The target was an archaeal DUF3892 domain-containing protein: MAKWADYLISEVKYGKNHLIEEVKFHTDVDGVISEPKMVDRSQIAHNVKNGKTYRIIFHSLKGWKLGNLINVLRVSGDYFIRIDKNKVDRDFLGQIPEF

The starting binder was a nanobody (VHH) of 124 residues: QVQLVETGGGLVQPGGSLRLSCTASGFTFSSYQMNWVRQAPGKGLEWLSLIWKPSGSTSYADSVKGRFTISRDNAKNTLYLQMNSLQPDDTAVYFCARRPIERVDVDSIGLFHWGQGTQVTVSS

Predicted structure:
């Protein structure tokens, strides 16, 4: 694949019950990471349902590093967005900065 | 050619504040993402903050979020770091760094341009 994912998440804002409120996301434009934009939880889930992929990226002294793929996991009629496959009633995108 | 010069370091008491400046020359400052990085005595480099071009979004490491504020003045070719609520663990040499635009999973540390740094010491 020419791209790591359709969208790259660098920061997260959690809200009530540790569910994602918003994320800062980027695209890969001809090998260059775009400026961040905001998207809410329901849009992430909609995009994943429609075959789009999300991955975490980390900023470090070594530059931008690729992280885990995002999963949307169904739990008893609800869904949760996680970088792991644990079926728990909280979202979790790992150790990326919160805003 | 590319020059970054940090100023504003010094000795400050715990709870105090400092504002660091980084004056840039030799490149189109407004076209680059800019960063602050620090190195505490006997430790490796720690990335602190970035600001997107030309005066875009900011991001912070958890260790400084809420206490430090990055900003830029493109007309003065100057990057700033406002540091509040300083603690002894903030003692370090602080560097301004220009990052090249690049893809994910490319080691870019050798491609950064760095200033000489400015010493910040937080002590009673």
């Amino acid at each position: 694949m020419a791209k790591w994912a359709d969208y790259l998440i660098s920061e997260v804002k959690y809200g009530k019950n540790h569910l994602i409120e918003e994320v800062k996301f980027h695209t890969d434009v001809d090998g260059v990471i775009s400026e961040p934009k905001m998207v809410d939880r329901s849009q992430i889930a909609h995009n994943v349902k429609n075959g789009k992929t999300y991955r975490i990226i980390f900023h470090s002294l070594k530059g931008w590093k690729l992280g885990n793929l995002i999963n949307v996991l169904r739990v008893s009629g609800d869904y949760f967005i996680r970088i792991d496959k644990n079926k728990v009633d909280r979202d979790f995108l790992g150790q990326i900065p919160e805003f | 050619q590319v020059q970054l010069v940090e100023t504003g370091g010094g000795l400050v008491q715990p709870g105090g504040s400092l504002r660091l400046s980084c004056t840039a020359s030799g490149f189109t400052f407004s076209s680059y993402q800019m960063n602050w990085v620090r190195q505490a005595p006997g430790k490796g480099l720690e990335w602190l903050s970035l600001i997107w071009k030309p005066s875009g979004s900011t991001s912070y490491a958890d260790s400084v979020k809420g206490r430090f504020t990055i900003s830029r003045d493109n007309a003065k070719n100057t990057l700033y770091l406002q540091m509040n609520s300083l603690q002894p663990d903030d003692t370090a040499v602080y560097f301004c760094a220009r990052r090249p635009i690049e893809r994910v999973d490319v080691d870019s540390i050798g491609l950064f341009h760095w200033g000489q740094g400015t010493q910040v010491t937080v002590s009673s």

The site combined target strands, bearing His26, His59 and Trp64, with loops around Gly31 to Pro36 and Ser60 to Gly63. The binder's CDR2 laid Trp52 against the first loop, its framework met Leu61 in the second, and CDR3 reached both. Residues are numbered sequentially along each chain, not by an antibody scheme. All structures and binding outcomes here were computed rather than measured.

The first candidate, W52T+V106E, was predicted to come out behind the starting design. Binder Trp52 had rested against target His26, Ser34, Glu35, Pro36 and Trp64, while Val106 in CDR3 only grazed target Lys62. The variant could not be placed reliably. Threonine probably covered too little of the indole's surface, though neither mutation was tried alone.

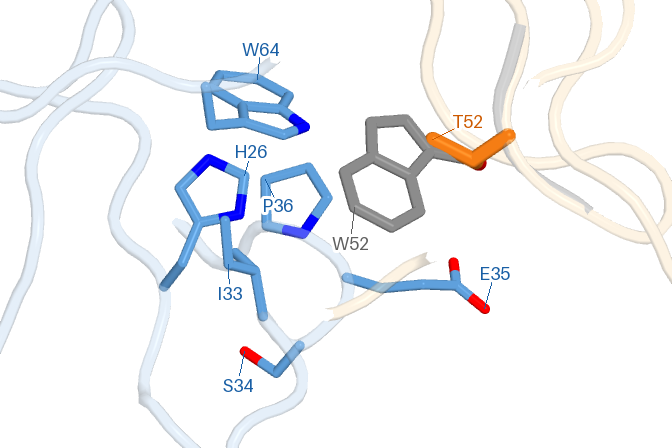
W52T laid onto the earlier pose beside target His26, Ile33 to Pro36 and Trp64, with the old side chain gray, the new one orange and target residues blue. The close-ups each come from a single predicted structure, whose polar contacts are dashed; the text counts only contacts that most of the models share.

Under D105L, predicted binding was about preserved. Asp105 in CDR3 had brushed target Trp4, and leucine found no lasting partner, so the added hydrophobic surface apparently went unused. The starting design was retained.

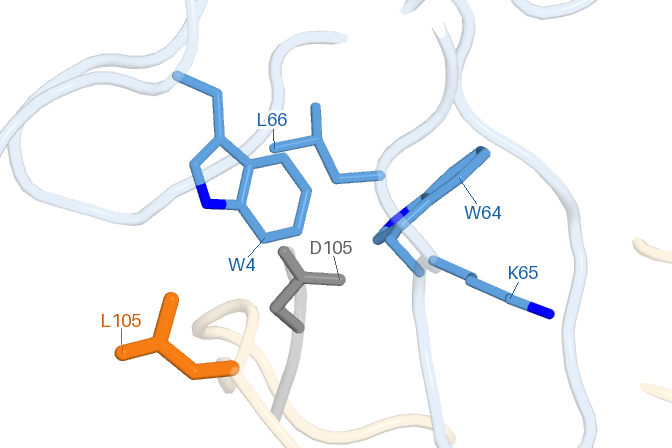
D105L with target Trp4, Trp64, Lys65 and Leu66.

The S57R+V106W variant was modelled to bind less tightly than the starting design. Ser57 in CDR2 had sat against target Pro36, and binder Val106 at the edge of target Lys62. Both replacements added bulk that may have been hard to accommodate, but no dependable pose emerged to show it.

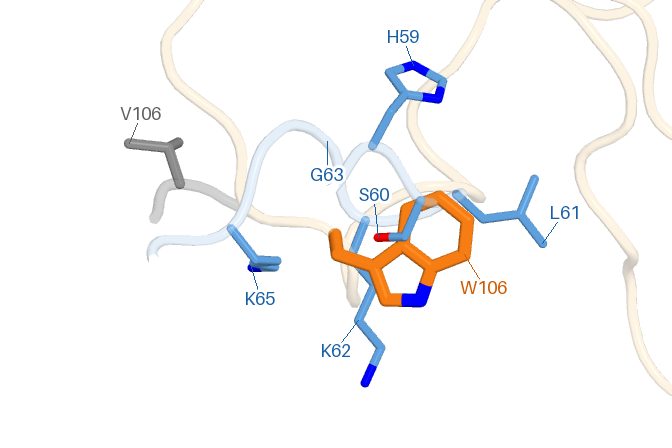
V106W laid onto the earlier pose near target His59 to Gly63 and Lys65.

Relative to the start, S57W seemed to disfavor complex formation in the predictions. Here binder Ser57 alone was changed, and the binding geometry again became uncertain. The space beside target Pro36 may have been too narrow for an indole.

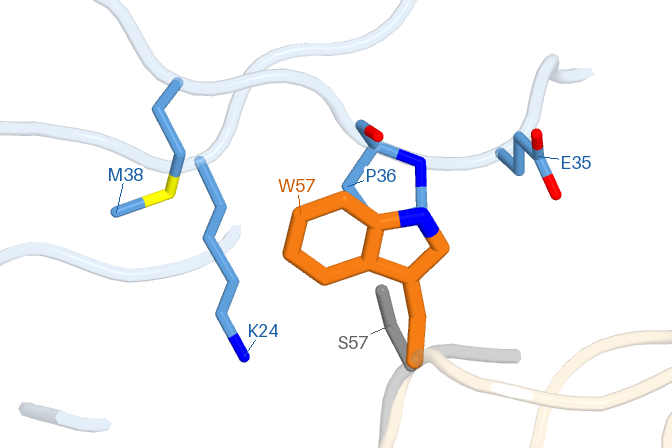
S57W with target Lys24, Glu35, Pro36 and Met38.

If tested, S57K was expected to fall behind the starting design. Lysine is flexible and could in principle pair with nearby target Glu35, yet the variant had no well-defined placement. Its charge apparently did not make up for replacing the compact serine beside target Pro36.

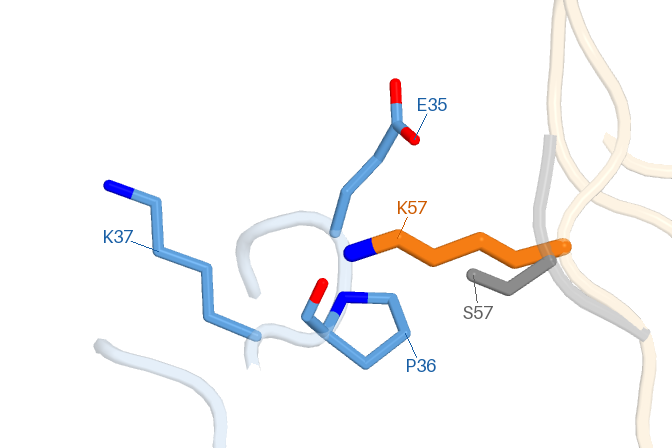
S57K laid onto the earlier pose beside target Glu35, Pro36 and Lys37.

With S57F+S59W, computed binding was impaired. In CDR2, Ser57 had touched target Pro36 and Ser59 had hydrogen-bonded to target Glu11. Two aromatic rings plausibly crowded this patch and cost that bond, although the modelled arrangement was too uncertain to confirm either effect.

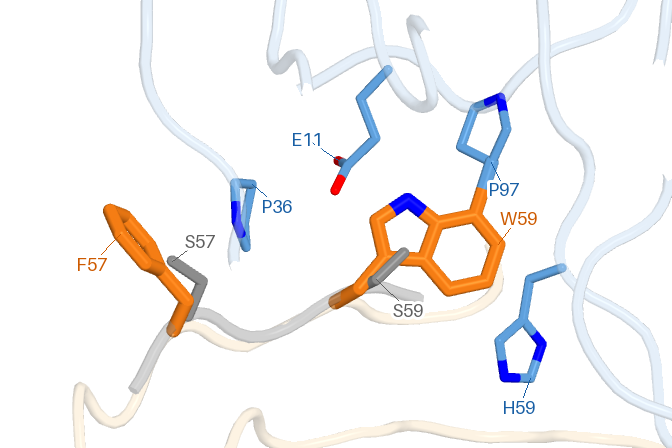
S57F+S59W with target Glu11, Pro36, His59 and Pro97.

The E102P variant was predicted to bind more tightly than the start, and became the best design so far. Glu102 in CDR3 had scarcely reached target Gly31. Proline nestled against target Val32, Ile33 and Trp64, and its backbone hydrogen-bonded to that of Ile33. Its rigid, nonpolar ring probably suited this hydrophobic patch and helped position the main chain. The gain came even though binder Arg103 lost its contacts with target Ala2 and Trp4 and its salt bridge to Asp28.

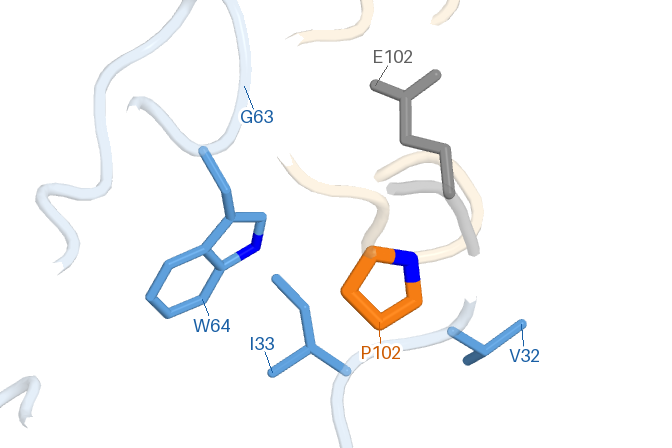
E102P with target Val32, Ile33, Gly63 and Trp64.

Added to that design, Q33I was computed to favor complex formation and was carried forward. Both glutamine and isoleucine at this CDR1 position only skimmed target Trp64, and binder Leu50 lost a contact with the same ring. The contacts did not explain the improvement.

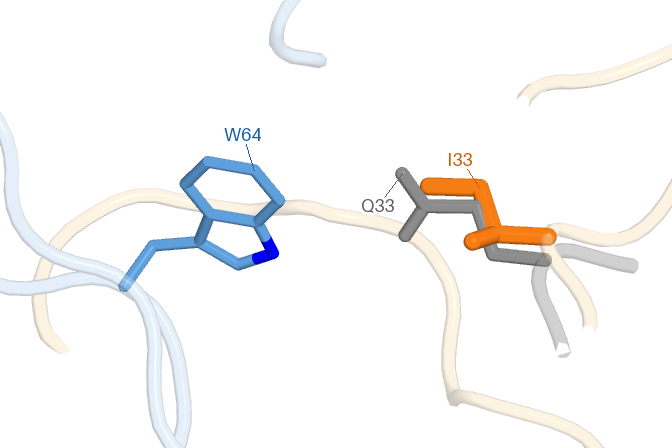
Q33I with target Trp64.

The R99L+D105E candidate was expected to come out far behind the best design so far. By this stage, Arg99 in CDR3 hydrogen-bonded to the backbone of target Ser60, and binder Asp105 shared a main-chain hydrogen bond with target Trp64. Leu99 instead leaned on target Gly63 and Trp64, while Glu105 hardly touched target Met1. Binder Pro102 also let go of target Ile33, and binder Trp47 of target Leu61. New contacts from binder Ser57 and Arg103 apparently could not offset the lost anchoring of CDR3.

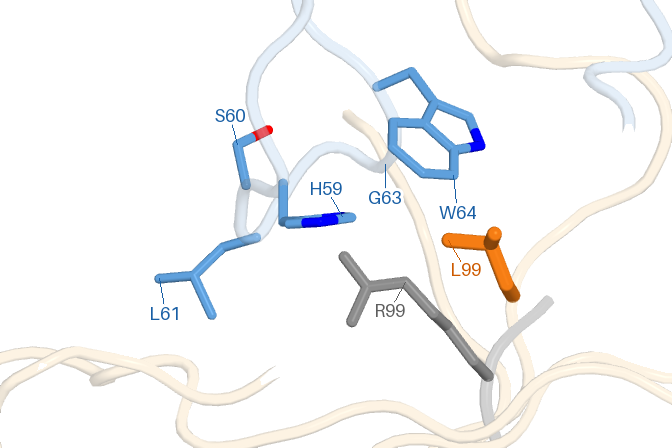
R99L with target His59, Ser60, Leu61, Gly63 and Trp64.

Under R99E+I109S, predicted binding improved, and both CDR3 mutations were kept. Glu99 gave up arginine's bond to target Ser60, but hydrogen-bonded to target His59 and Trp64 and lay against His59. A carboxylate is a natural acceptor for the NH groups of these rings. Ser109 settled against target Lys62, where isoleucine had only brushed Leu61 and Lys62. Either mutation, or both, could have supplied the gain.

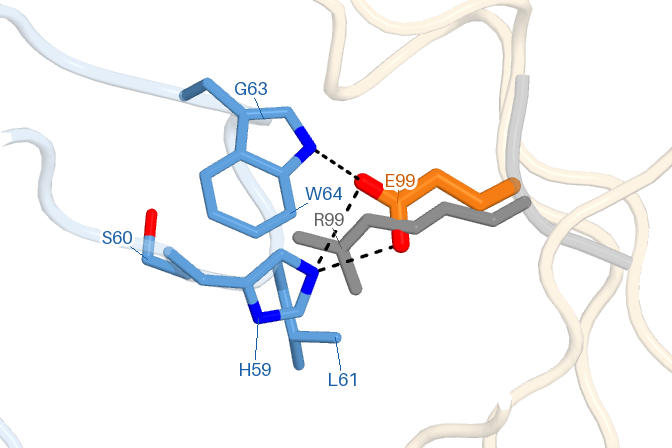
R99E with target His59, Ser60, Leu61, Gly63 and Trp64.

The T58K variant was modelled to bind about as tightly as the best design so far, and was not kept. Threonine and lysine alike hydrogen-bonded to target Lys24 through the CDR2 backbone, which probably explains why the side chain mattered little.

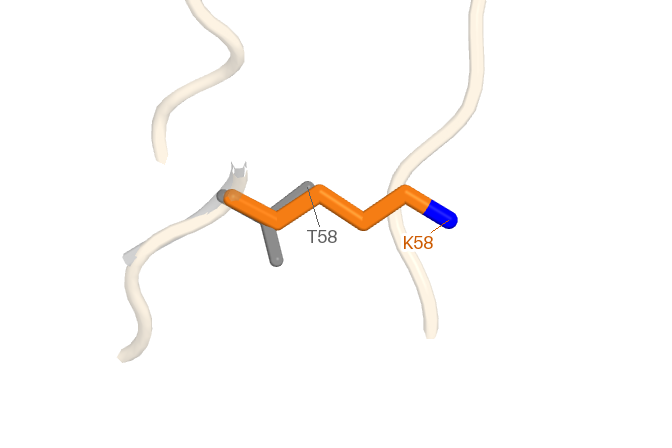
T58K, with no target residue near enough to be drawn.

Relative to the best design so far, W52R+S109N was predicted to strongly disfavor complex formation. Binder Trp52 had spanned target His26, Ile33 to Pro36 and Trp64, and binder Ser109 had met target Lys62. No trustworthy pose remained. A flexible, charged arginine was probably a poor substitute for the broad ring, though the asparagine may have contributed.

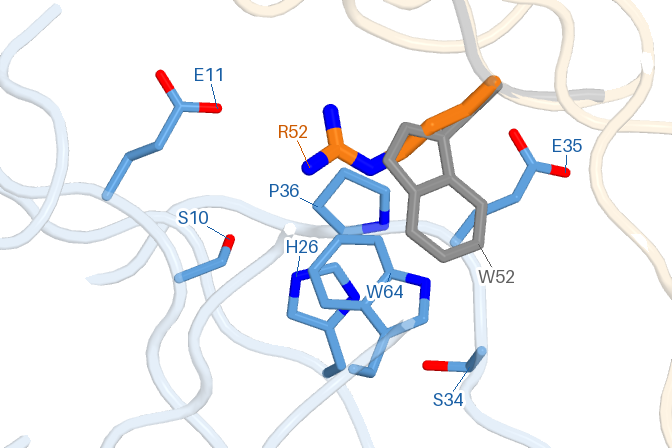
W52R laid onto the earlier pose among target Ser10, Glu11, His26, Ser34 to Pro36 and Trp64.

If tested, K53H+S55H was expected to come out ahead, and it became the best design so far. Both original CDR2 residues had only grazed target Glu35, and His53 did no more. His55, however, lay against Glu35 and hydrogen-bonded to it through both backbone and side chain, and binder Ser57 gained the same kinds of contact. The pattern pointed to His55, whose imidazole can donate a hydrogen bond to a carboxylate, but no variant separated the two mutations.

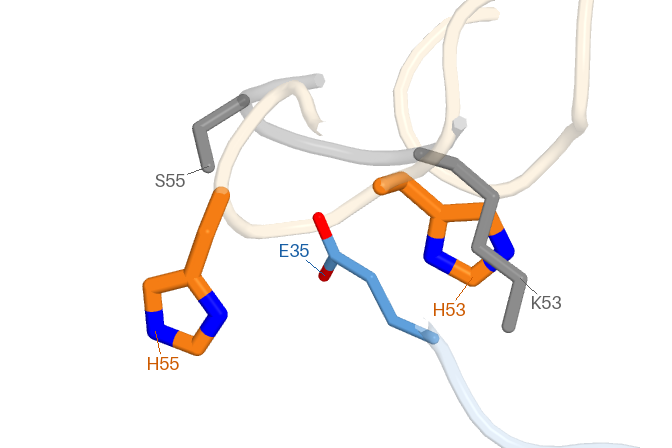
K53H+S55H with target Glu35.

With H53P+P54K, computed binding was essentially preserved, and the pair was set aside. In CDR2, Pro53 stayed as marginal to target Glu35 as histidine had been. Lys54 turned a glancing contact with Glu35 into a hydrogen bond, but through its backbone, so its positive charge apparently added little.

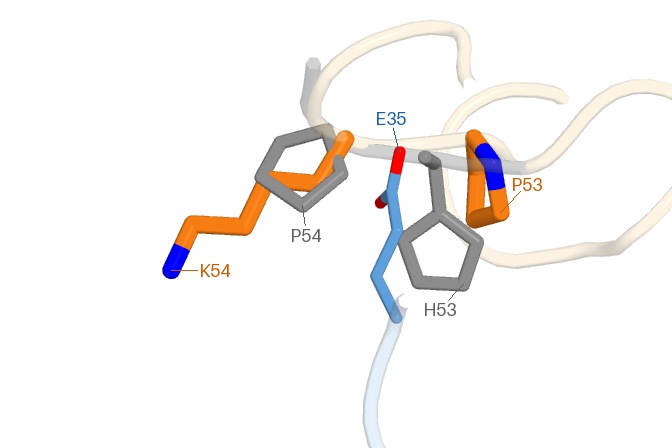
H53P+P54K with target Glu35.

The P102Q variant was predicted to bind about as tightly as the best design so far. Glutamine exchanged proline's contacts with target Val32, Ile33 and Trp64 for contact with Gly31 and a hydrogen bond to the Asp30 backbone. Binder Arg103 traded its bond to target Gly31 for contacts with Met1, Ala2 and Trp4, while binder Val104 lost target Trp4 and Ile33. CDR3 seemed to have found a comparable alternative arrangement, and Pro102 was retained.

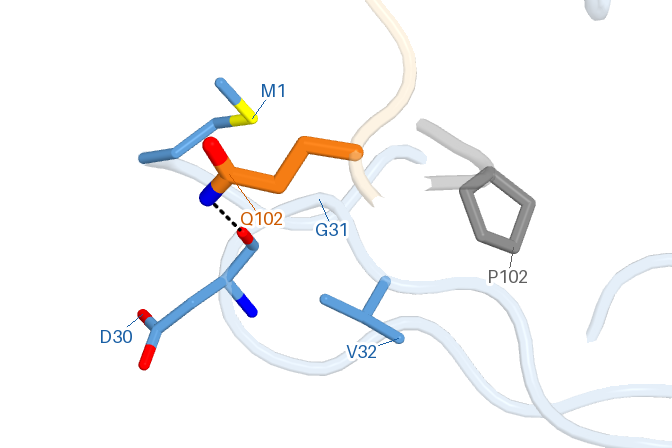
P102Q, with the old binder laid onto the new pose, near target Met1, Asp30, Gly31 and Val32.

Against the same design, V104E+S108T seemed in the predictions to disfavor complex formation. Val104 in CDR3 had occupied a hydrophobic patch of target Trp4, Ile33, Ile57 and Leu66, and binder Ser108 had paired its backbone with that of target Lys62. Neither replacement held a steady contact, and binder Asp105 lost its bond to target Trp64. The cost of burying a carboxylate was one likely cause, and threonine's branching may also have disturbed the loop. Fresh contacts from binder Arg103 and Phe112 apparently did not compensate.

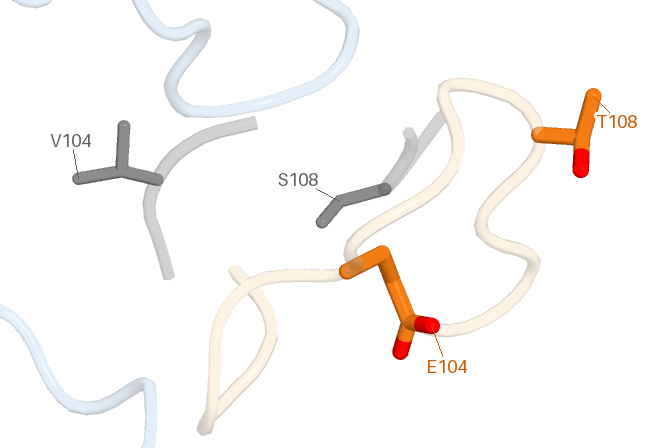
V104E+S108T, with the old binder laid onto the new pose and no target residue near enough to be drawn.

The W52I+S108E candidate was expected to fall far behind the best design so far. It replaced both the binder ring lying against target His26, Pro36 and Trp64 and the serine whose backbone bonded to target Lys62, and it could not be positioned with confidence. Hydrophobicity alone may not have replaced the indole's flat surface, although the glutamate could share the blame.

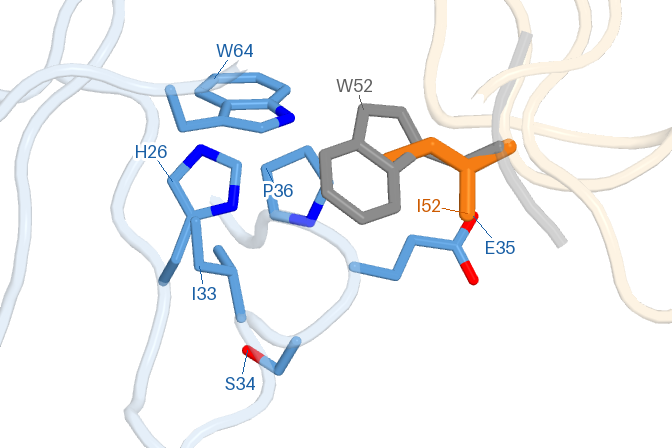
W52I laid onto the earlier pose beside target His26, Ile33 to Pro36 and Trp64.

The best design overall carried Q33I+K53H+S55H+R99E+E102P+I109S, had a confidently modelled interface and was predicted to bind far better than the start: QVQLVETGGGLVQPGGSLRLSCTASGFTFSSYIMNWVRQAPGKGLEWLSLIWHPHGSTSYADSVKGRFTISRDNAKNTLYLQMNSLQPDDTAVYFCAREPIPRVDVDSSGLFHWGQGTQVTVSS

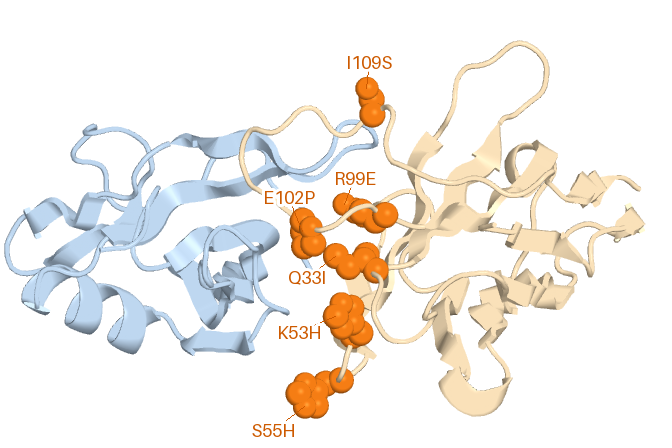
The whole final complex, with the target pale blue, the binder pale orange and side chains that differ from the start as orange spheres.

The predictions favored a binder that covered the target's nonpolar patches and supplied hydrogen bonds between them. Binder Trp52 offered a broad aromatic face to target His26, Pro36 and Trp64, and binder Val104 a compact hydrophobic group to the patch around target Ile57 and Leu66. Binder Val37, Leu45, Trp47, Phe112 and Trp114, none of which was varied, surrounded target Leu61. At binder position 102, proline was preferred to glutamate, with glutamine about as good as proline, and at 33 isoleucine was preferred for reasons the contacts left open. The favored polar arrangement, reached through paired mutations, set the binder's Glu99 acceptor against target His59 and Trp64, its small Ser109 against target Lys62, and its His55 and Ser57 donors around target Glu35.

The predictions argued against large side chains at binder position 57. Less directly, because these mutations came in pairs, they also argued against replacing Trp52, putting leucine at 99 or a charge at 104, and disturbing the CDR3 backbone bonds from positions 105 and 108 to target Trp64 and Lys62.